Engineer: The target is a DUF4440 domain-containing protein from Actinomycetes: MLDDLLQLEHQGWQSLCDGTGADFYGRIMTEDAVMVLAHGQVFDRRAVIDSLNDAPGWRTYDISEERLVTLGHDDAAIVYTGRGYRAEGAPEFVALMSSVYTRKNGSWRLVLYQQTPVPVQ

The starting nanobody, numbered sequentially along its chain, is: QVQLVESGGGLVQAGGSLRLSCAASGALSIFIDFTWFRQAPGKEREFVAAVNTIDGTTTYLPSVKGRFTISRDNAKNTVYLQMSSLKPEDTAVYYCGGKRSYPFGGGEYYEYWGQGTQVTVSS

Computed backbone of the complex, before any changes:
């Protein structure tokens, strides 16, 4: 369901704005989940939590051009353009995001997150 | 907050050896790279050695290549600089730095620096 996964992506980005990202991603990531990051690192769940505990927050964000990729009844990905802003004006981070989710015990859990950076300006 | 603390400096005669340590308060895996640099009085900070955490590639200042070795021990959250064949021109405060980026960042990074450890090489 695109609306459900999009809602989760908004919650994730909001958690990066208000400093609660370690809590959010710590709860939603599966134990063997990974993030493949725009700067060339692959973080497991523990590394994501540790890295977000003292991360500077985004002022705001934007999600656009979202689409669903269905894999099965309990497995899907959402692909979108994500933008992060620290100051007024142009975004400081733009990437094409792929978030892969699986439903476990009635809840969607993040198993893979990949960022494809888009050059800004 | 992740902290980096250097140790292992001291006074040594030319031709001698020292091993510097850089202890991190958290996992080394959250860093993109680790860098040793040095600063002598009245001079600008100078790159000495780096290790990339993604592929393990090491890079050295040409004047120290073959004499210095950067390494790390992930179990101890520690980065090392093994210095051999020391020369008076190696006299400086040595700093350990680490470069981190955060998830959802576009390659921008934040540098973390220790307080430094003094290395003095007498002729």
């Amino acid at each position: 369901m695109l609306d459900d996964l999009l809602q989760l992506e908004h919650q994730g980005w909001q958690s990066l704005c208000d400093g609660t990202g370690a809590d959010f991603y710590g709860r939603i990531m599966t134990e063997d989940a990974v993030m493949v990051l725009a700067h060339g690192q692959v973080f497991d769940r523990r590394a994501v939590i540790d890295s977000l505990n003292d991360a500077p927050g985004w002022r705001t964000y934007d999600i656009s051009e979202e689409r669903l990729v269905t894999l099965g009844h309990d497995d899907a990905a959402i692909v979108y353009t994500g933008r992060g802003y620290r100051a007024e004006g142009a975004p400081e981070f733009v990437a094409l995001m792929s978030s892969v989710y699986t439903r476990k015990n009635g809840s969607w859990r993040l198993v893979l997150y990949q960022q494809t950076p888009v050059p800004v300006q | 907050q992740v902290q980096l603390v250097e140790s292992g400096g001291g006074l040594v005669q030319a031709g001698g050896s020292l091993r510097l340590s850089c202890a991190a308060s958290g996992a080394l895996s959250i860093f993109i790279d680790f860098t040793w640099f040095r600063q002598a009085p009245g001079k600008e900070r100078e790159f000495v050695a780096a290790v990339n955490t993604i592929d393990g590639t090491t890079t050295y200042l040409p004047s120290v290549k073959g004499r210095f070795t950067i390494s790390r021990d992930n179990a101890k959250n520690t980065v090392y600089l093994q210095m051999s064949s020391l020369k008076p021109e190696d006299t400086a405060v040595y700093y350990c730095g680490g470069k981190r980026s955060y998830p959802f960042g576009g390659g921008e990074y934040y540098e973390y620096w220790g307080q430094g450890t003094q290395v003095t090489v007498s002729s």

Analyst: All structures and outcomes here are computational predictions, not experimental measurements.

Engineer: Would I54T, in the binder's CDR2, make it better?

Analyst: Probably not; it looks unchanged. Isoleucine rests against target G40 and Q41, while the smaller threonine only grazes Q41. That packing seems to contribute little. The start remains the working design.

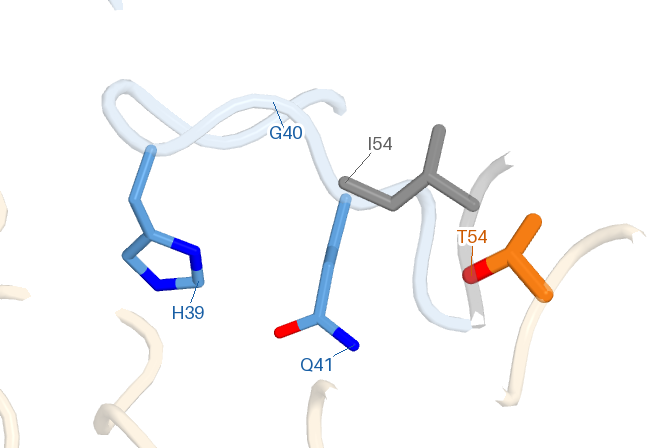
I54T near target G40 and Q41, with the old side chain gray, the new one orange and target residues blue. These views use one predicted model apiece and draw its polar contacts as dashes; the discussion ignores those that don't recur across predictions.

Engineer: Does combining I30V, I54Q and S101R, one in each CDR, reduce binding?

Analyst: No, predicted binding holds. Binder position 30 shifts from target F43 and A47 to D50 and S51, Q54 hardly reaches target Q41, and R101 still meets target H39. Binder R100 loses its salt bridge to target D54. With no net gain, none is kept.

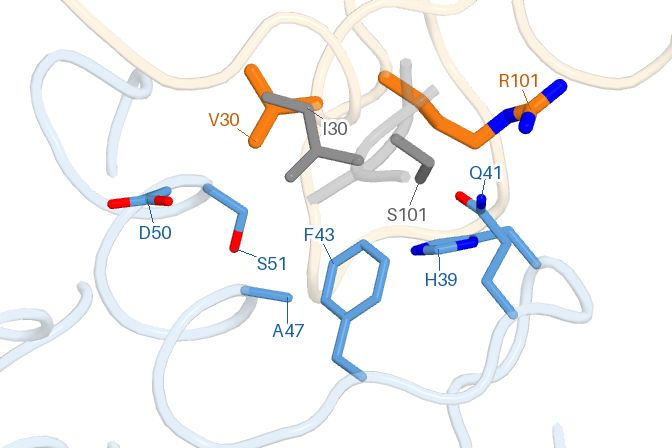
I30V and S101R with target H39, F43, A47, D50 and S51.

Engineer: Evaluate P103K in CDR3: better binder, worse binder, or equivalent?

Analyst: Worse, by prediction. Proline sits against target L37, F43, S51 and L52, a mostly nonpolar patch that probably disfavors lysine's charge. The variant cannot be placed reliably, so that explanation is tentative.

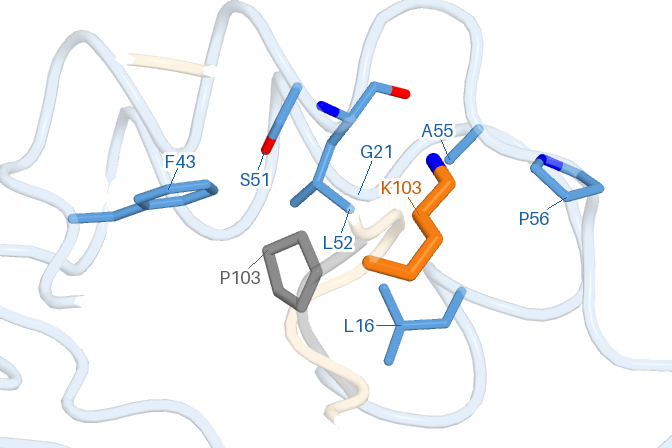
P103K, laid onto the earlier design's pose, with target F43, S51 and L52.

Engineer: Would Y110K in CDR3 improve the binder?

Analyst: Probably, yes. Tyrosine only brushes target P56, and lysine makes no lasting contact. The benefit may be indirect: binder R100 gains a hydrogen bond to the target's D50 backbone, and binder S101 gains one to target Q41. Y110K joins the working design.

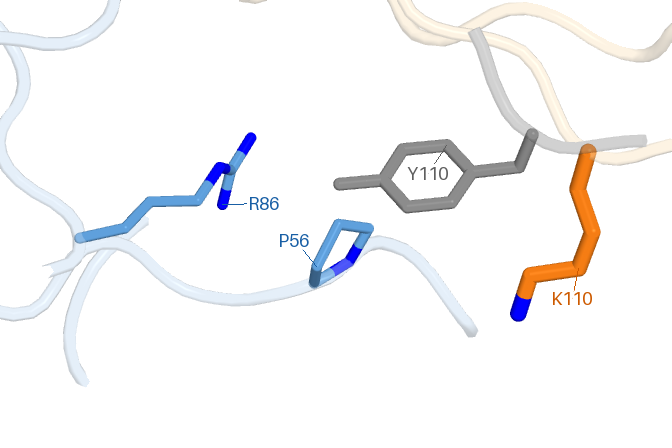
Y110K with target P56 and R86.

Engineer: Does P103T reduce binding?

Analyst: No, it greatly increases predicted binding, and it is kept. Threonine retains proline's contact with target L52 and backbone hydrogen bond to Q115, trades L37 and F43 for V48, and bonds to S51 through both backbone and side chain. A small hydroxyl-bearing residue seems to suit this polar spot among nonpolar neighbors. Binder V2 and A27 also gain backbone bonds to target D54 and D50, respectively.

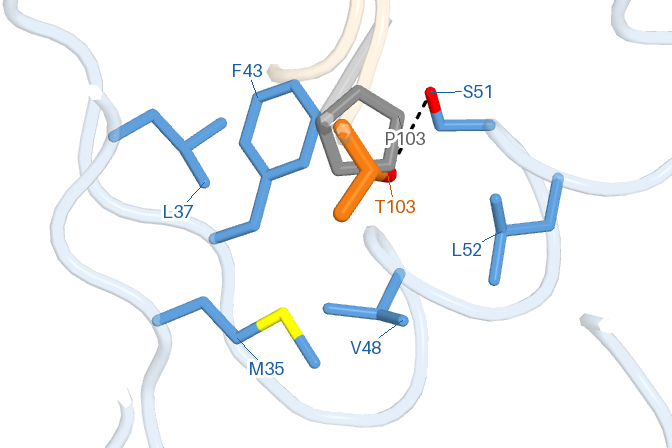
P103T with target L37, F43, V48, S51 and L52.

Engineer: Evaluate F104Y in CDR3: better, worse, or equivalent?

Analyst: Far worse, as modelled. Phenylalanine fills a pocket of target W13, L16, Y25, W58, F93 and Y113. Tyrosine keeps only W58 and hydrogen-bonds to the target's P56 backbone, suggesting that the hydrophobic pocket cannot accommodate its hydroxyl.

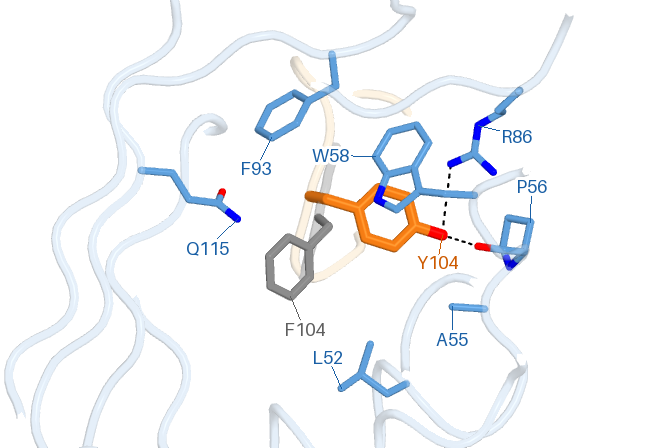
F104Y with target P56, W58 and F93.

Engineer: Would F34L in CDR1, with R100G and G106L in CDR3, make the binder better?

Analyst: Probably, yes. Binder L106 packs against target F93, which glycine scarcely reaches. G100 gives up arginine's bonds to target S51 and D54, while neighboring S101 gains a backbone bond to that same S51. Position 34 has no stable target contact either way. All three substitutions carry forward, though this step cannot separate their effects.

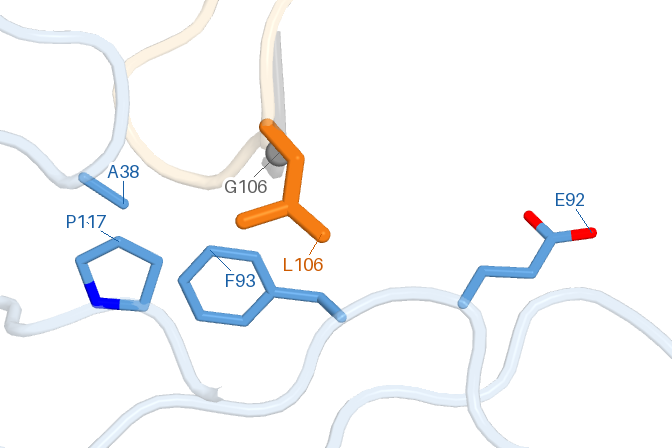
G106L with target A38, E92, F93 and P117.

Engineer: Does Y112N in CDR3 reduce binding?

Analyst: Yes, predicted binding falls sharply. Tyrosine both lies against target D54 and hydrogen-bonds to it. Asparagine may be too short to do the same, but the variant has no dependable modelled position to confirm that.

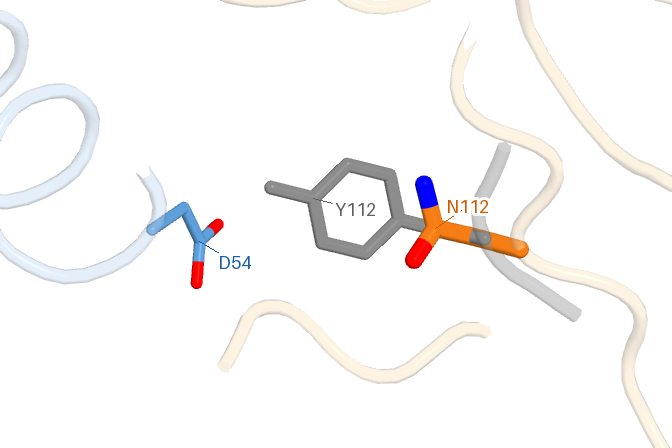
Y112N with target D54.

Engineer: Is F104L better, worse, or equivalent?

Analyst: It is predicted to be far worse. Leucine keeps target L16, Y25 and L52 and adds M35 and L37, but loses W13, W58, F93, M97 and Y113. Hydrophobicity alone appears insufficient in a pocket lined with aromatic rings.

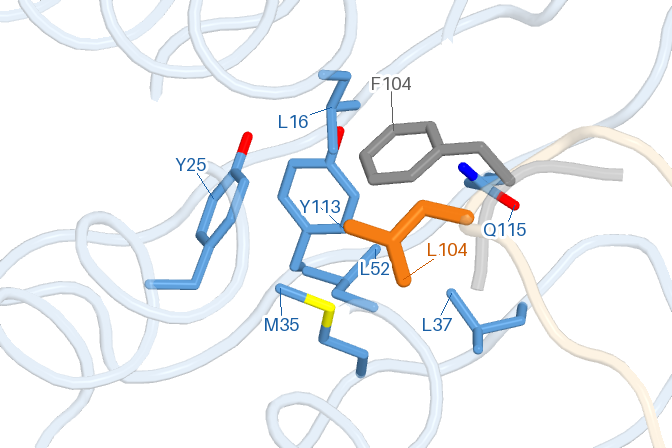
F104L with target L16, Y25, M35, L37 and L52.

Engineer: Would F104S make the binder better?

Analyst: Probably not; it looks much worse. Of the target's pocket residues, serine touches only W58. Being small and polar, it likely leaves the space unfilled.

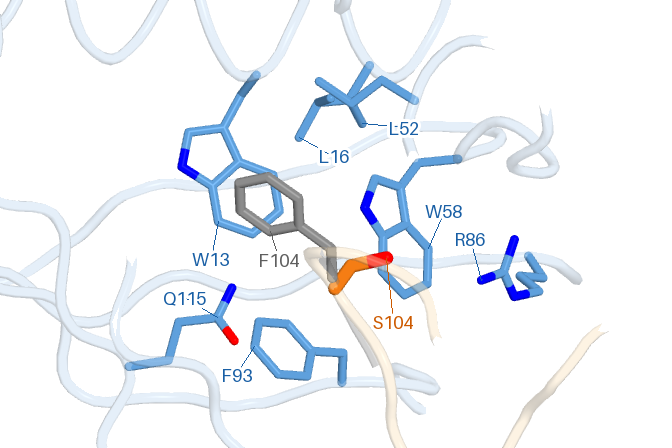
F104S with target W13, L16, W58 and F93.

Engineer: Does I30F in CDR1 reduce binding?

Analyst: Yes, it is expected to. Isoleucine lies on target F43 and A47, whereas phenylalanine moves to D50 and S51, and binder F104 loses target Y25. Valine makes the same move in the earlier combination without a net penalty, so the ring's bulk may be the problem.

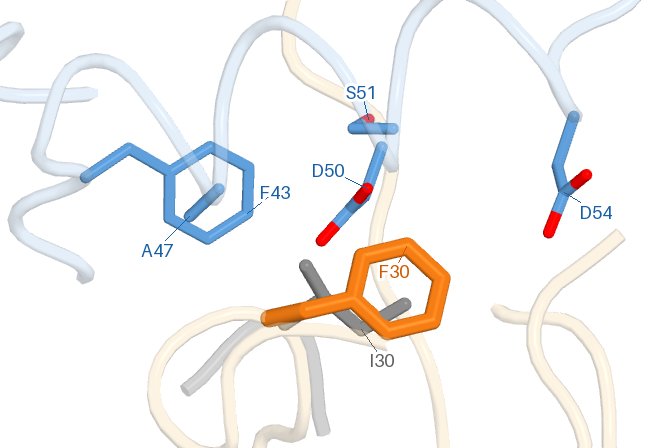
I30F with target F43, A47, D50 and S51.

Engineer: Evaluate T103L: better, worse, or equivalent?

Analyst: Far worse in the prediction. Leucine keeps the backbone bonds and adds packing with target M35, L37, F43 and V48, but cannot make threonine's side-chain bond to S51. Binder F104 also loses target Y25 and L52. The extra nonpolar contact apparently cannot offset a missing hydroxyl and a disturbed neighbor.

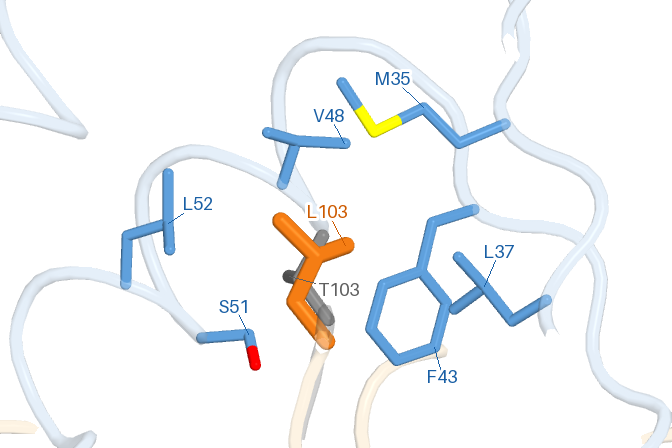
T103L with target M35, L37, F43, V48 and S51.

Engineer: Would Y112R improve the binder?

Analyst: Probably not; it looks far worse. Arginine forms a salt bridge with target D54 in place of tyrosine's hydrogen bond and packing, and binder F104 loses target F93. Complementary charge seems a poor replacement for the ring.

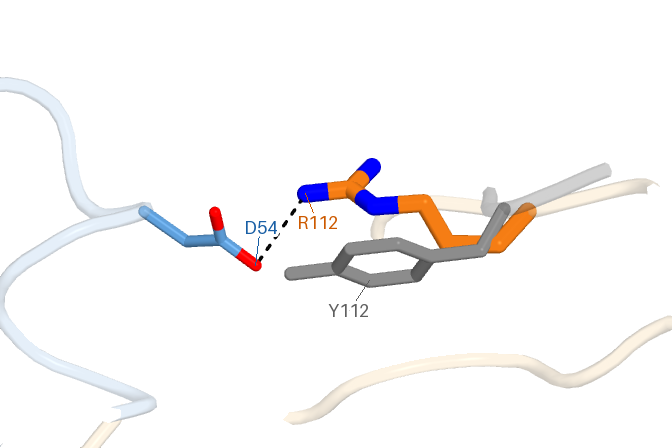
Y112R with target D54.

Engineer: Do S101N, Y102W and F104N together reduce binding?

Analyst: Yes, computed binding drops steeply. In the working design, S101 bonds to target Q41 and S51, while Y102 bonds through its backbone to target H39 and rests on A55 and P56. The variant's placement is uncertain. Polar asparagine in F104's pocket is a plausible cause, but this step does not isolate it.

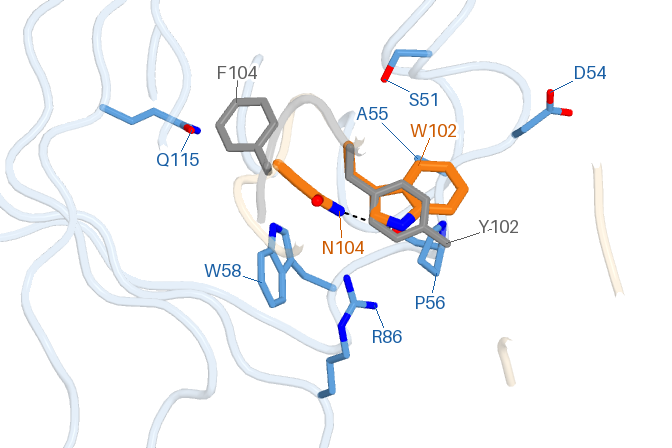
F104N and Y102W with target A55, P56 and W58.

Engineer: Is Y112V better, worse, or equivalent?

Analyst: Much worse, by prediction. Valine loses tyrosine's hold on target D54 and finds no stable partner, while binder F104 loses target M97. As with asparagine and arginine, what seems missing is a ring and hydroxyl together.

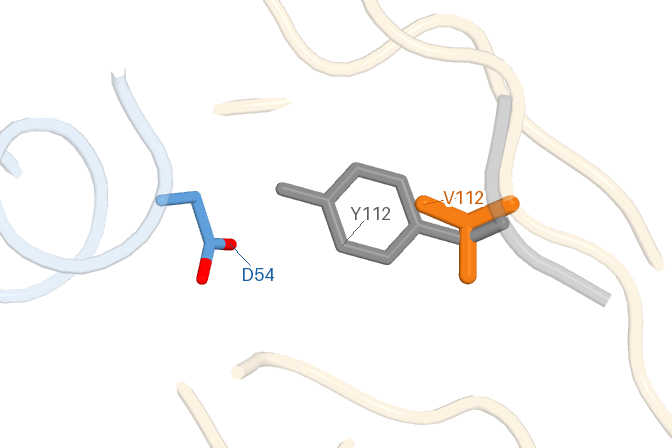
Y112V with target D54.

Engineer: Would L106Y make the binder better?

Analyst: Probably not; it looks about the same. Tyrosine keeps target F93, reaches P117 and V120, and hydrogen-bonds to the backbones of V94 and V118. Binder F104 loses target Y25, but the contacts do not clearly explain why the additions bring no gain. Leucine stays.

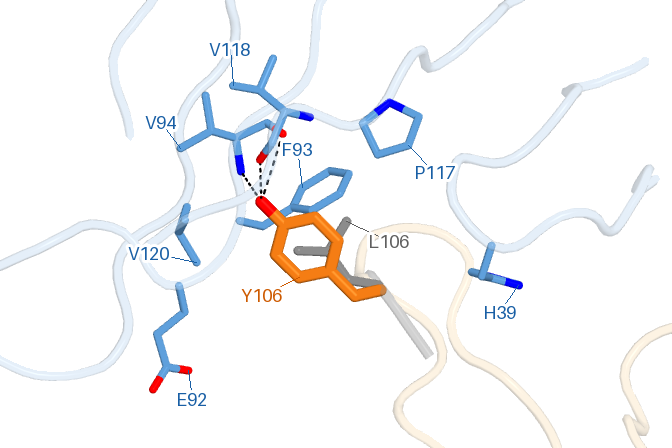
L106Y with target F93, V94, P117, V118 and V120.

Engineer: Does I32S in CDR1, with S101T and G105N in CDR3, reduce binding?

Analyst: Yes, the predicted loss is large. Binder position 32 still skims target Q41, T101 keeps serine's bonds, and N105 adds only a faint contact with target R86. However, binder T103 loses its side-chain bond to target S51, and F104 loses target L52 and W58. Larger neighbors may distort the loop, though no single substitution can be blamed.

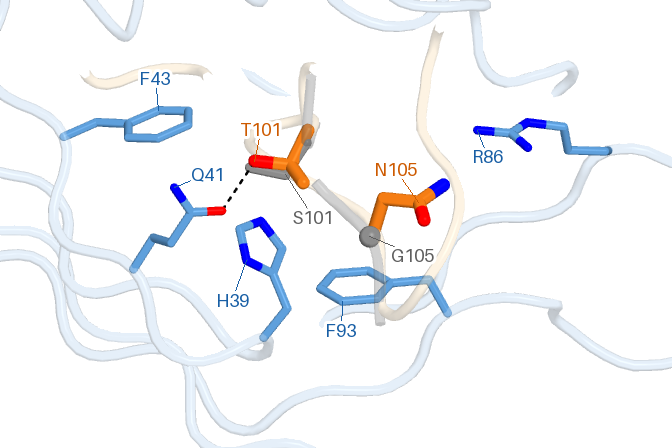
S101T and G105N with target H39, Q41, R86 and F93.

Engineer: Evaluate S101D, F104V and G105S together: better, worse, or equivalent?

Analyst: Far worse, as computed, with no trustworthy bound structure. Valine removes the pocket-filling ring, aspartate puts a charge where serine bonds to target Q41, and replacing glycine may restrict the loop. Any of these could contribute.

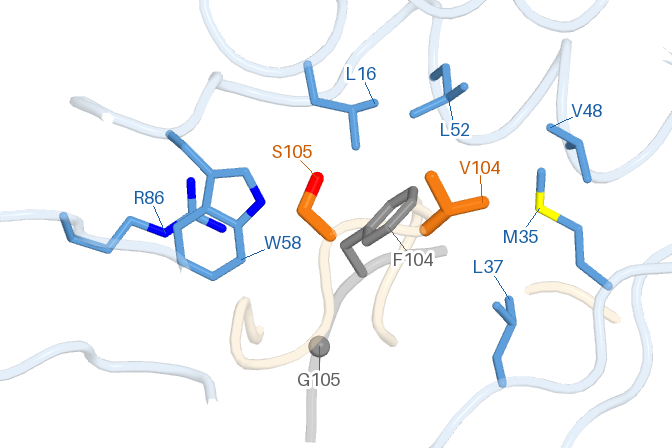
F104V and G105S with target L16, L52, W58 and R86.

Engineer: Which design is best overall?

Analyst: The one carrying F34L, R100G, P103T, G106L and Y110K. It is predicted to bind far better than the start, with a confidently modelled interface: QVQLVESGGGLVQAGGSLRLSCAASGALSIFIDLTWFRQAPGKEREFVAAVNTIDGTTTYLPSVKGRFTISRDNAKNTVYLQMSSLKPEDTAVYYCGGKGSYTFGLGEYKEYWGQGTQVTVSS

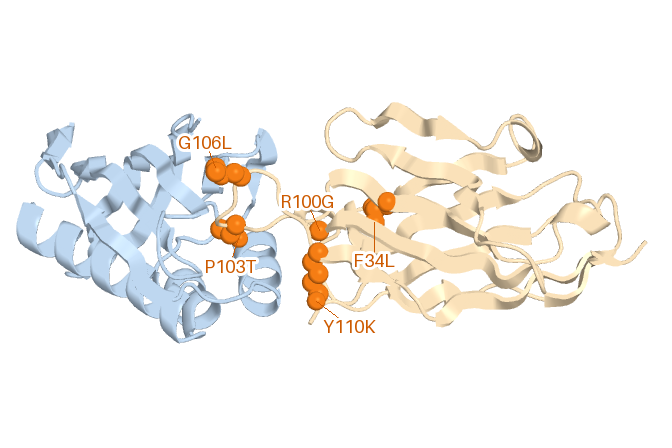
The final complex, with the target pale blue, the binder pale orange and side chains that differ from the start as orange spheres.

Engineer: What does this target want from a binder?

Analyst: The predictions favor an interface carried by CDR3: phenylalanine at 104 in the target's aromatic pocket, threonine at 103 bonding to target S51, and tyrosine at 112 against target D54. Leucine or tyrosine at 106 covers target F93. Binder S101 and Y102 add hydrogen bonds, and I30 suits target F43 and A47, while binder position 54 is tolerant.

They disfavor smaller, aliphatic or hydroxyl-bearing residues at 104, long or charged ones at 103, replacing the tyrosine at 112, and a bulky ring at 30. Keeping glycine at 105 looks prudent, although it is changed only in combinations. Extra contacts do not appear to help when they come with looser packing around binder F104.